User: How can a small helical binder cover a patch of nonpolar side chains while accommodating the charges around its rim? That is the problem at this site on the siderophore-iron reductase FhuF.

Target: MMPAAALPTAECADDIAGSFLFSVPRGGVAFCAADLCMPETALVVIEPFLRLNEGGDRAAVISMWSQWYFALLVAPWTRIALLHGWRLPVDPRDIRLTQSESAVPEKFILADRGSKIAAPGDTFALFRQLVDTHLLPVCVAFAHLSGIKPGLFWNNAAIRVAHGIGMAGEQGADTGEARAFLDTKTLADGTPNRLYQPVRLVGHDVGPKIIRRLCCLRYKLSGLEYCPSCPLLVADERKVRHRERQG

Starting minibinder: NRKKEIKKELKKTEKVFKKLAKKLNEEQRKELLFKFFFAMLARFPGLTEEEYEIIFNYFQNMYEKYVSQ

Co-folded model of the target and the binder:
Amino acid sequence: MMPAAALPTAECADDIAGSFLFSVPRGGVAFCAADLCMPETALVVIEPFLRLNEGGDRAAVISMWSQWYFALLVAPWTRIALLHGWRLPVDPRDIRLTQSESAVPEKFILADRGSKIAAPGDTFALFRQLVDTHLLPVCVAFAHLSGIKPGLFWNNAAIRVAHGIGMAGEQGADTGEARAFLDTKTLADGTPNRLYQPVRLVGHDVGPKIIRRLCCLRYKLSGLEYCPSCPLLVADERKVRHRERQG
Amino acid sequence: NRKKEIKKELKKTEKVFKKLAKKLNEEQRKELLFKFFFAMLARFPGLTEEEYEIIFNYFQNMYEKYVSQ
Repeated sequence: MMPAAALPTAECADDIAGSFLFSVPRGGVAFCAADLCMPETALVVIEPFLRLNEGGDRAAVISMWSQWYFALLVAPWTRIALLHGWRLPVDPRDIRLTQSESAVPEKFILADRGSKIAAPGDTFALFRQLVDTHLLPVCVAFAHLSGIKPGLFWNNAAIRVAHGIGMAGEQGADTGEARAFLDTKTLADGTPNRLYQPVRLVGHDVGPKIIRRLCCLRYKLSGLEYCPSCPLLVADERKVRHRERQG
Repeated sequence: NRKKEIKKELKKTEKVFKKLAKKLNEEQRKELLFKFFFAMLARFPGLTEEEYEIIFNYFQNMYEKYVSQ
């Protein structure tokens, strides 16, 4: 006999409602996130954005789309789990999304409101569920559509896990175990941690700067510059500083 | 070893899928494919990327054979 599902606290419920829906808005069209797990179905979801960015580098366009996806799904999912001890749906079949007029992800619709995390403090298991059930399938499919290796998409996702951890910590959550997960290179079963150290601190003129491990490729899109955390930006700044010293 | 087990289970999975798919429309075949796909992932926790690629490529082939027809 399974125990009756616990209800979220009012604060948890407010946080969930601030980031997620439970039904498709009237007149809206939604895609199942499971469609993102196979290239042919993922293409149907992403194609409107590809068309709006026709002529752009394919990998850069898909990278940008994925950053919206992870920012709107993964960051709040992580924050709510750490702040409230509450696990939202993680299976792509239980998650749908709408797209904005710009064809980027906009609203995420959950099949259910989730459940209380039964084993508080087992943050490694929580992130393993996120990785194995959701991030692995979508990152590989994005990579196949893009013609590049999945590492860029892993980094895009990991940055949003780190963002969710940071937000939860700012609101008083104990994030020590979550941060330890991001600092664990090899998991207990011997497999590499795909979310390992998505950013690093580097020296900079005005103090330490947070730099992502892999470039997101946004600079390859017309009219866009390096992202604020781009490793290529740091390299270019060093070259400019070297020339200025000699000049 | 683990890769051989995965390949064996994929062959079994395809045989069952082919039989069940004969009575389904395209949308139902897609839904069944994803059901089998996620069941395979659940059966083999902690996949390396190489192991996952074996499953992924097999199901992509199944999609082309049985769903998009």

Advisor: The starting design sets aromatic rings from helices 2 and 3 against target residues including M38, P39, L136 and V140, with the target's D35, E40, R93 and R194 at the edges. All structures and binding outcomes here are computed predictions, with no measurement behind them.

User: What do K35R, G46S and Y63R do together?

Advisor: Binder K35 in helix 2 grazes target R93, loop residue G46 skims target R128, D132, D189 and T191, and Y63 in helix 3 rests on target E40 and T41. The modelled interface deteriorates sharply. No reliable placement emerges, so contacts cannot identify the cause. The starting design remains the current lead.

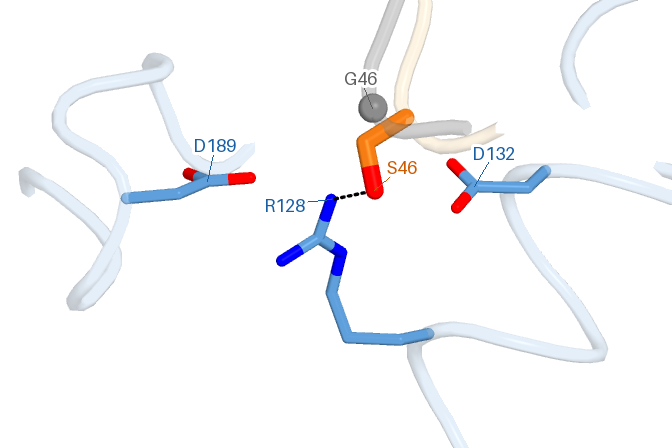
G46S near target R128, D132 and D189, with the old side chain gray, the new one orange and target residues blue. Throughout, dashed lines are the polar contacts of just the one model drawn; only those that persist from model to model count as bonds in the text.

User: What about E64L?

Advisor: Binder E64 in helix 3 lies close to the similarly charged target E40. Predicted affinity increases, making this the current lead. Leucine rests against E40, probably replacing repulsion with packing, although some contacts elsewhere drop away.

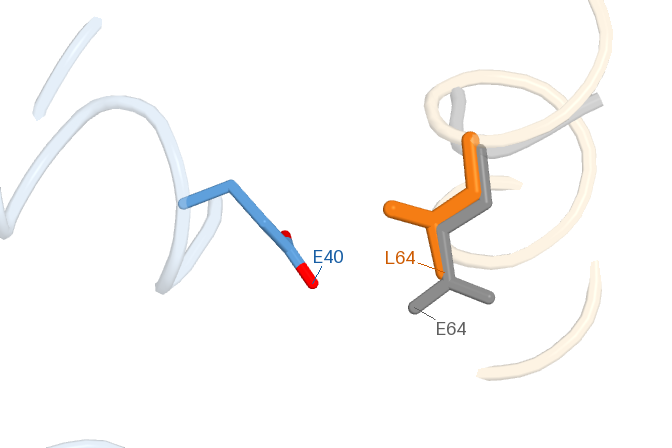
E64L beside target E40.

User: And K35D, A42K and S68A?

Advisor: Binder K35 brushes target R93, while A42 in helix 2 and S68 in the tail have no lasting partner. The predicted effect is positive, and all three join the current lead. The binder's new D35 forms a salt bridge with R93; the others remain out of contact. Removing a positive charge near arginine may help, but no substitution is isolated.

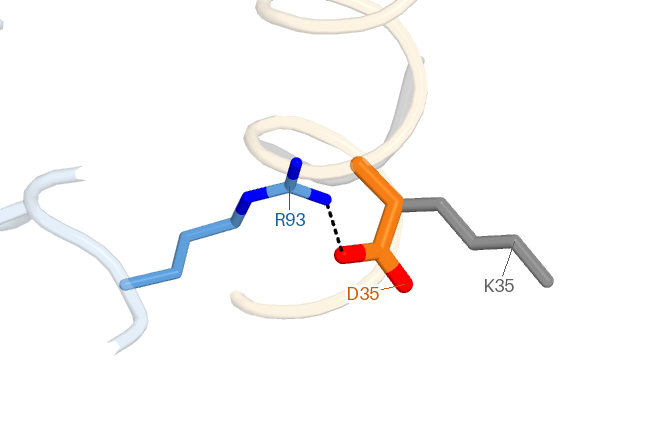
K35D beside target R93.

User: How does F56N with Y63I fare?

Advisor: In helix 3, F56 lies against target P39, V140 and H144, and Y63 against target E40 and T41. This design is expected to be a weaker binder than the current lead. N56 hydrogen-bonds to the backbone of target C37, and I63 meets target M38, which probably fails to repay the lost aromatic packing.

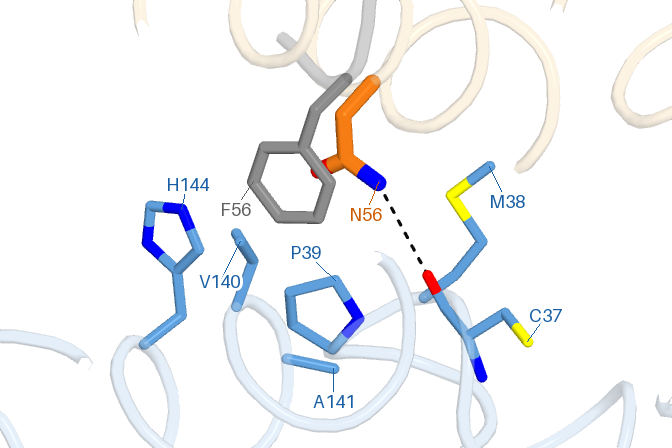
F56N among target C37, P39, V140 and H144.

User: What happens with D35E, L41Q and E53Q?

Advisor: Binder D35 pairs with target R93, L41 in helix 2 grazes target D132 and P137, and E53 in helix 3 hydrogen-bonds to target H144. Predicted affinity is lower. E35 loses the salt bridge, Q41 brushes only P137, and Q53 keeps the hydrogen bond. Binder K42 also comes near R93, so poorer charge matching may contribute.

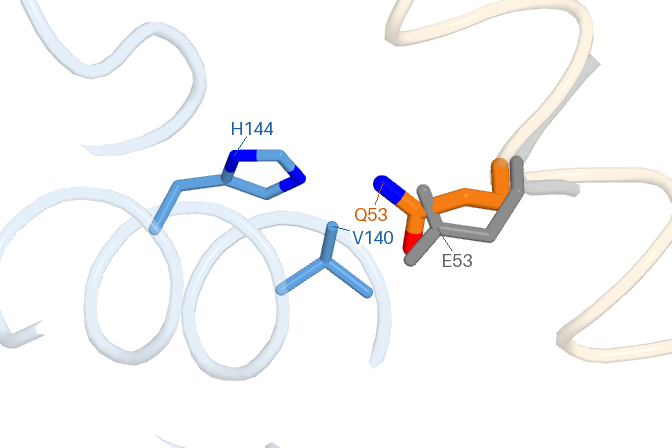
E53Q near target V140 and H144.

User: And E26R?

Advisor: Binder E26 in helix 2 makes no sustained contact with the target. Predicted affinity is essentially unchanged, and the current lead stays. Arginine finds no partner either, presumably explaining why the charge reversal matters little.

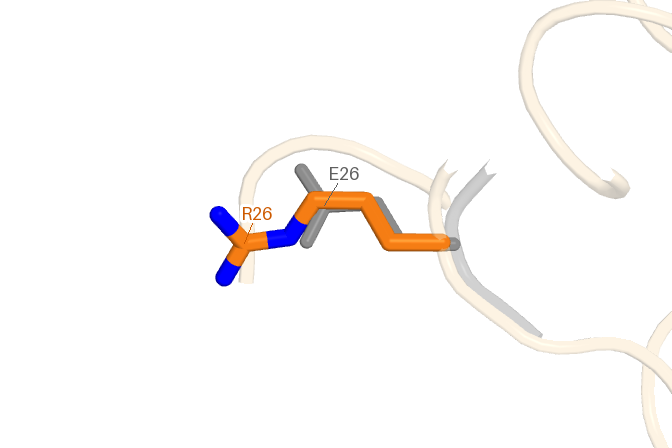
E26R, with no target residue near enough to draw.

User: What does F56Y do?

Advisor: The binder's F56 ring sits against target P39, V140 and H144. The predicted effect is negative. Tyrosine keeps those neighbours and adds target M38, so the contacts alone do not explain this. Its hydroxyl may be costly to shield from water.

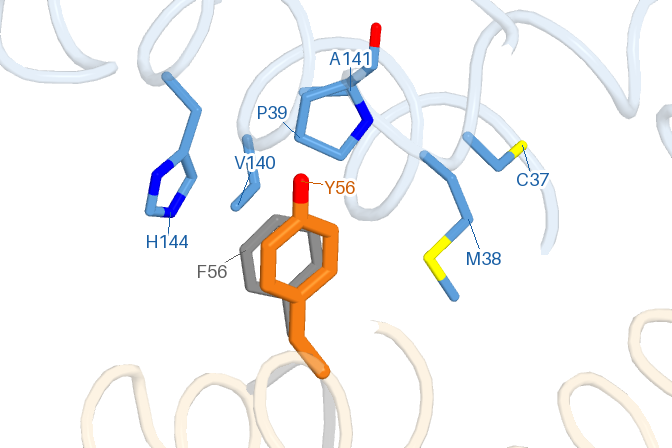
F56Y among target M38, P39, V140 and H144.

User: How about Y63N?

Advisor: Binder Y63 covers target E40 and T41. With asparagine, the modelled interface deteriorates. N63 hydrogen-bonds to E40 but gives up the ring's packing, suggesting that broad coverage is worth more here than a small polar contact.

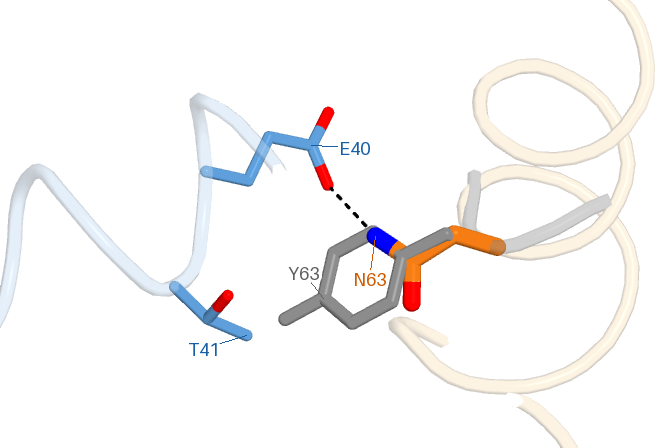
Y63N beside target E40 and T41.

User: What follows from L33F and Q60R?

Advisor: L33 in helix 2 has no regular target partner, while Q60 in helix 3 lies along target M38, P39 and E40, hydrogen-bonding to E40. The modelled interface improves, and both substitutions enter the current lead. Binder F33 reaches M38, as does F56, while R60 keeps glutamine's packing and forms a salt bridge with E40. Fuller burial of the methionine, the charge pair or both could be responsible.

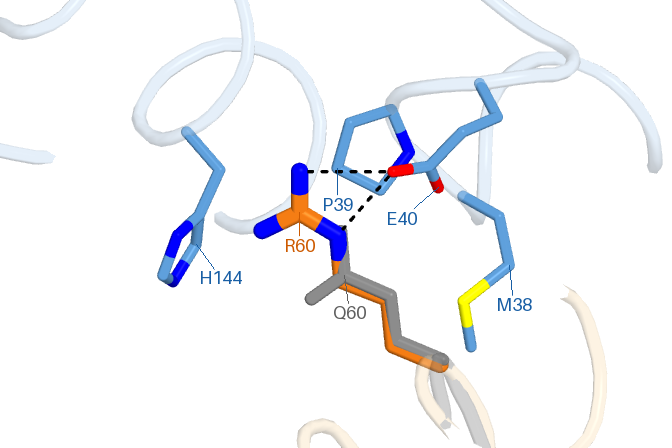
Q60R near target M38, P39 and E40.

User: And F38I, F56Y and R60I?

Advisor: F38 in helix 2 meets target C37, P92 and R93; binder F56 covers target M38, P39, V140 and H144; binder R60 pairs with target E40. Predicted affinity decreases steeply, and the binder has no dependable placement. F56Y is unfavorable alone in an earlier design, and losing another ring and a salt bridge may compound that.

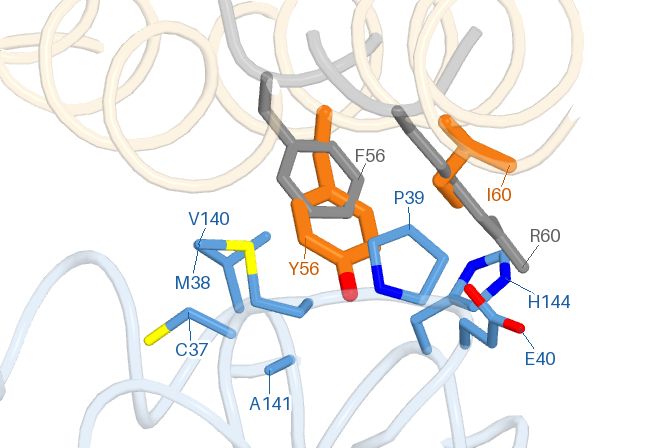
F56Y and R60I near target M38, P39, E40, V140 and H144.

User: What about F34L with L47E?

Advisor: Binder F34 in helix 2 spans target A34, D35, M38 and T41, while loop residue L47 has no steady partner. The predicted effect is strongly negative. L34 retains only target A34, and E47 grazes target L136 and R194. Reduced coverage and a charge beside a nonpolar residue are both plausible costs.

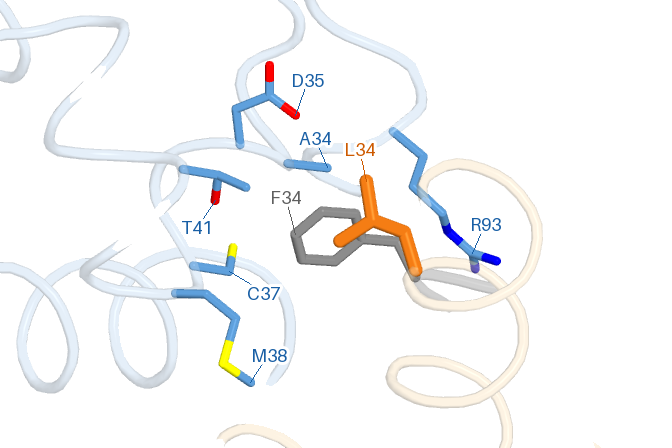
F34L near target A34, D35, M38 and T41.

User: And F34L with F59A?

Advisor: Binder F34 spans that same patch, and F59 in helix 3 only brushes target M38. Predicted affinity is lower than the current lead's. L34 again keeps just target A34, while A59 still brushes M38. The shared loss points toward a need for the ring at binder position 34, though neither design isolates it.

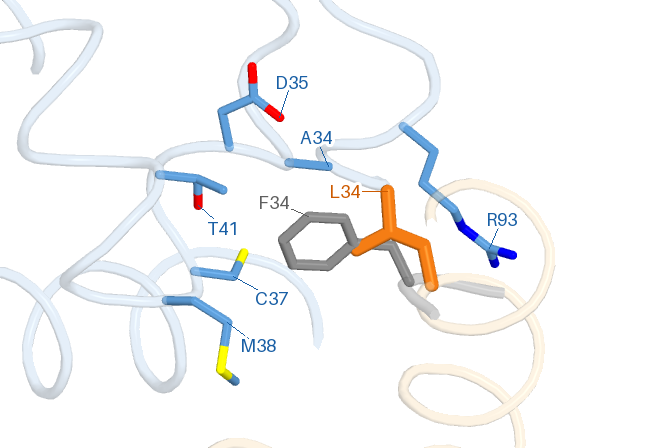
F34L in this design, with target A34, D35, M38 and T41.

User: What does G46T do?

Advisor: The binder's loop glycine skims target R128, D132, D189 and T191. The modelled interface holds roughly level, so the current lead keeps glycine. Threonine lightly touches the first three, suggesting room for a small side chain but little to gain.

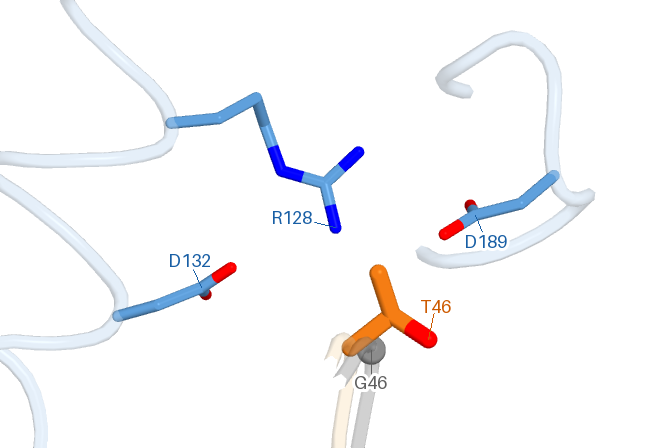
G46T near target R128, D132 and D189.

User: How does F56R fare?

Advisor: Binder F56 sits among target M38, P39, V140 and H144. Predicted affinity decreases. Arginine hydrogen-bonds to the backbone of target C37 and keeps P39 and H144, but loses M38 and V140. Like asparagine and tyrosine, it brings polarity to a spot that seems to prefer a plain nonpolar ring.

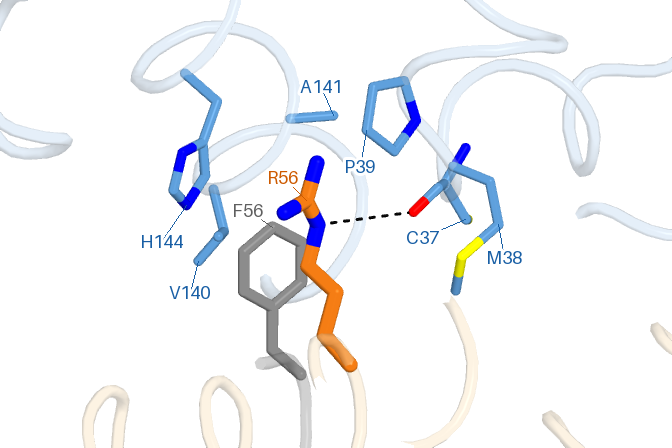
F56R among target C37, M38, P39, V140 and H144.

User: What about R60V and L64M?

Advisor: Binder R60 lies along target M38 and P39 and pairs with target E40, which binder L64 also touches. This design is expected to be a much weaker binder. It has no trustworthy bound arrangement, so blaming the loss of arginine's reach and charge is only an inference.

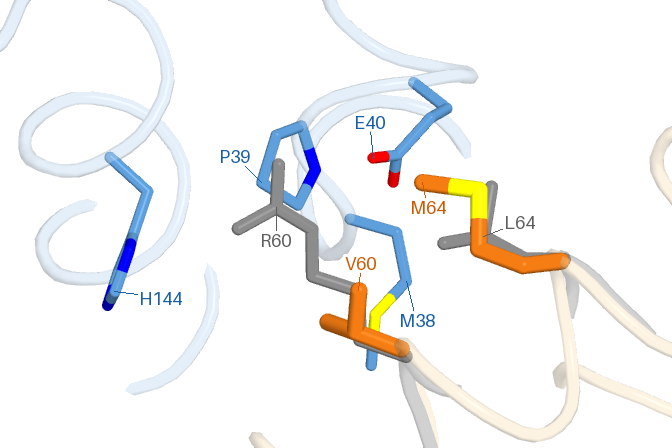
R60V and L64M laid onto the earlier design's pose, near target M38, P39 and E40.

User: And K30S, F33V and R60E?

Advisor: K30 in helix 2 forms a salt bridge with target D35, binder F33 touches target M38, and binder R60 pairs with target E40. The modelled interface deteriorates greatly. The binder docks differently: S30 hydrogen-bonds to target E106, V33 grazes target W68, and E60 meets target A71, R160 and H163. Losing both salt bridges and placing an acid by E40 probably disfavors the original arrangement.

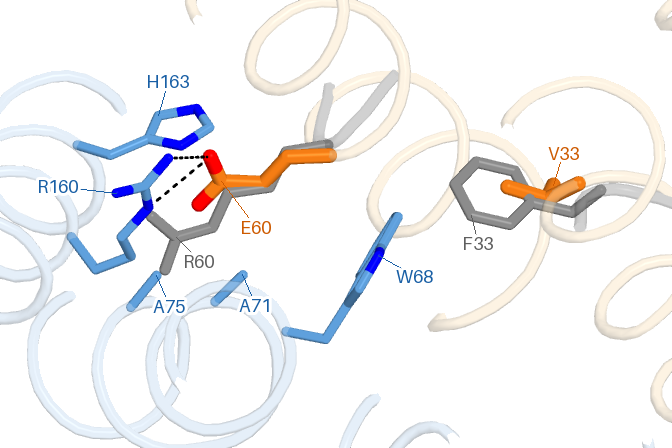
R60E and F33V near target W68, A71, R160 and H163, with the old binder laid onto the new pose.

User: What happens with Y52R and L64Y?

Advisor: Y52 in helix 3 rests on target L136 and V140, and binder L64 on target E40. Predicted affinity is far lower. Both replacements keep those partners, and Y64 adds a hydrogen bond to E40, but binder F56 loses target M38 and P39. A charge against nonpolar residues, or packing shifted by the bulkier Y64, could explain the drop.

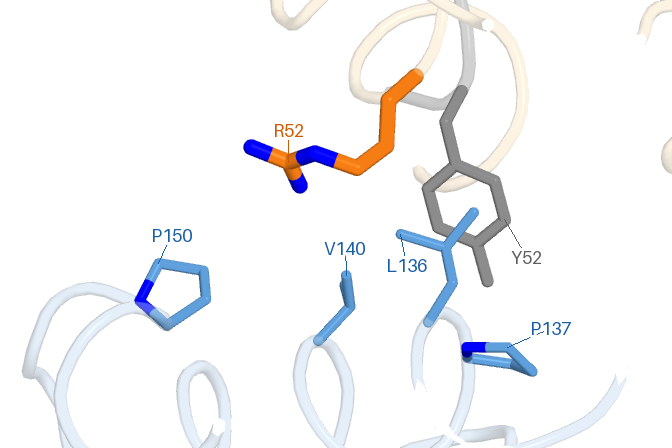
Y52R near target L136, P137, V140 and P150.

User: And D35Y?

Advisor: Binder D35 forms the salt bridge with target R93. The predicted effect is about neutral, leaving the current lead in place. Tyrosine merely brushes R93, so the bridge appears dispensable. Avoiding a positive charge here may matter more, and the setback involving D35E may owe something to its companion substitutions.

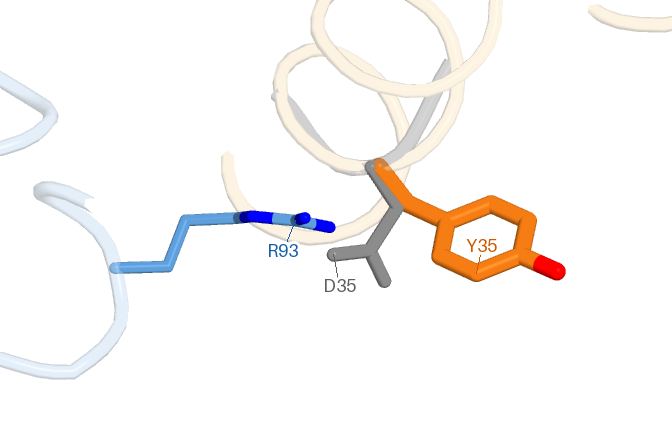
D35Y beside target R93.

User: Which design is best overall, and what does this target want?

Advisor: The best carries L33F, K35D, A42K, Q60R, E64L and S68A. Its predicted affinity is far higher than the starting design's, and its interface is modelled with confidence.

Final design: NRKKEIKKELKKTEKVFKKLAKKLNEEQRKELFFDFFFAMLKRFPGLTEEEYEIIFNYFRNMYLKYVAQ

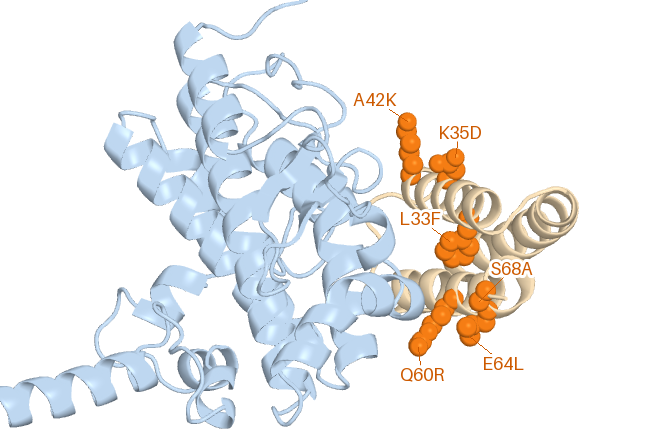
The final complex, with the target pale blue, the binder pale orange and side chains that differ from the start as orange spheres.

The predictions favor an aromatic centre: binder F33, F34, F37 and F56 around target M38, flanked by F38 on target C37, P92 and R93, Y52 on target L136 and V140, and Y63 on target E40 and T41. Single substitutions support F56 and Y63 directly; the case for the others rests on contacts or combined changes.

At the rim, they favor binder K30 and R60 opposite target D35 and E40, uncharged L64 beside E40, and probably an acidic or neutral residue at binder position 35. Binder E49 pairs with target R194 but is never varied, while positions 26 and 46 allow some freedom. The predictions argue against acids facing target E40, polar groups at binder position 56, and trading broad aromatic packing for an isolated hydrogen bond.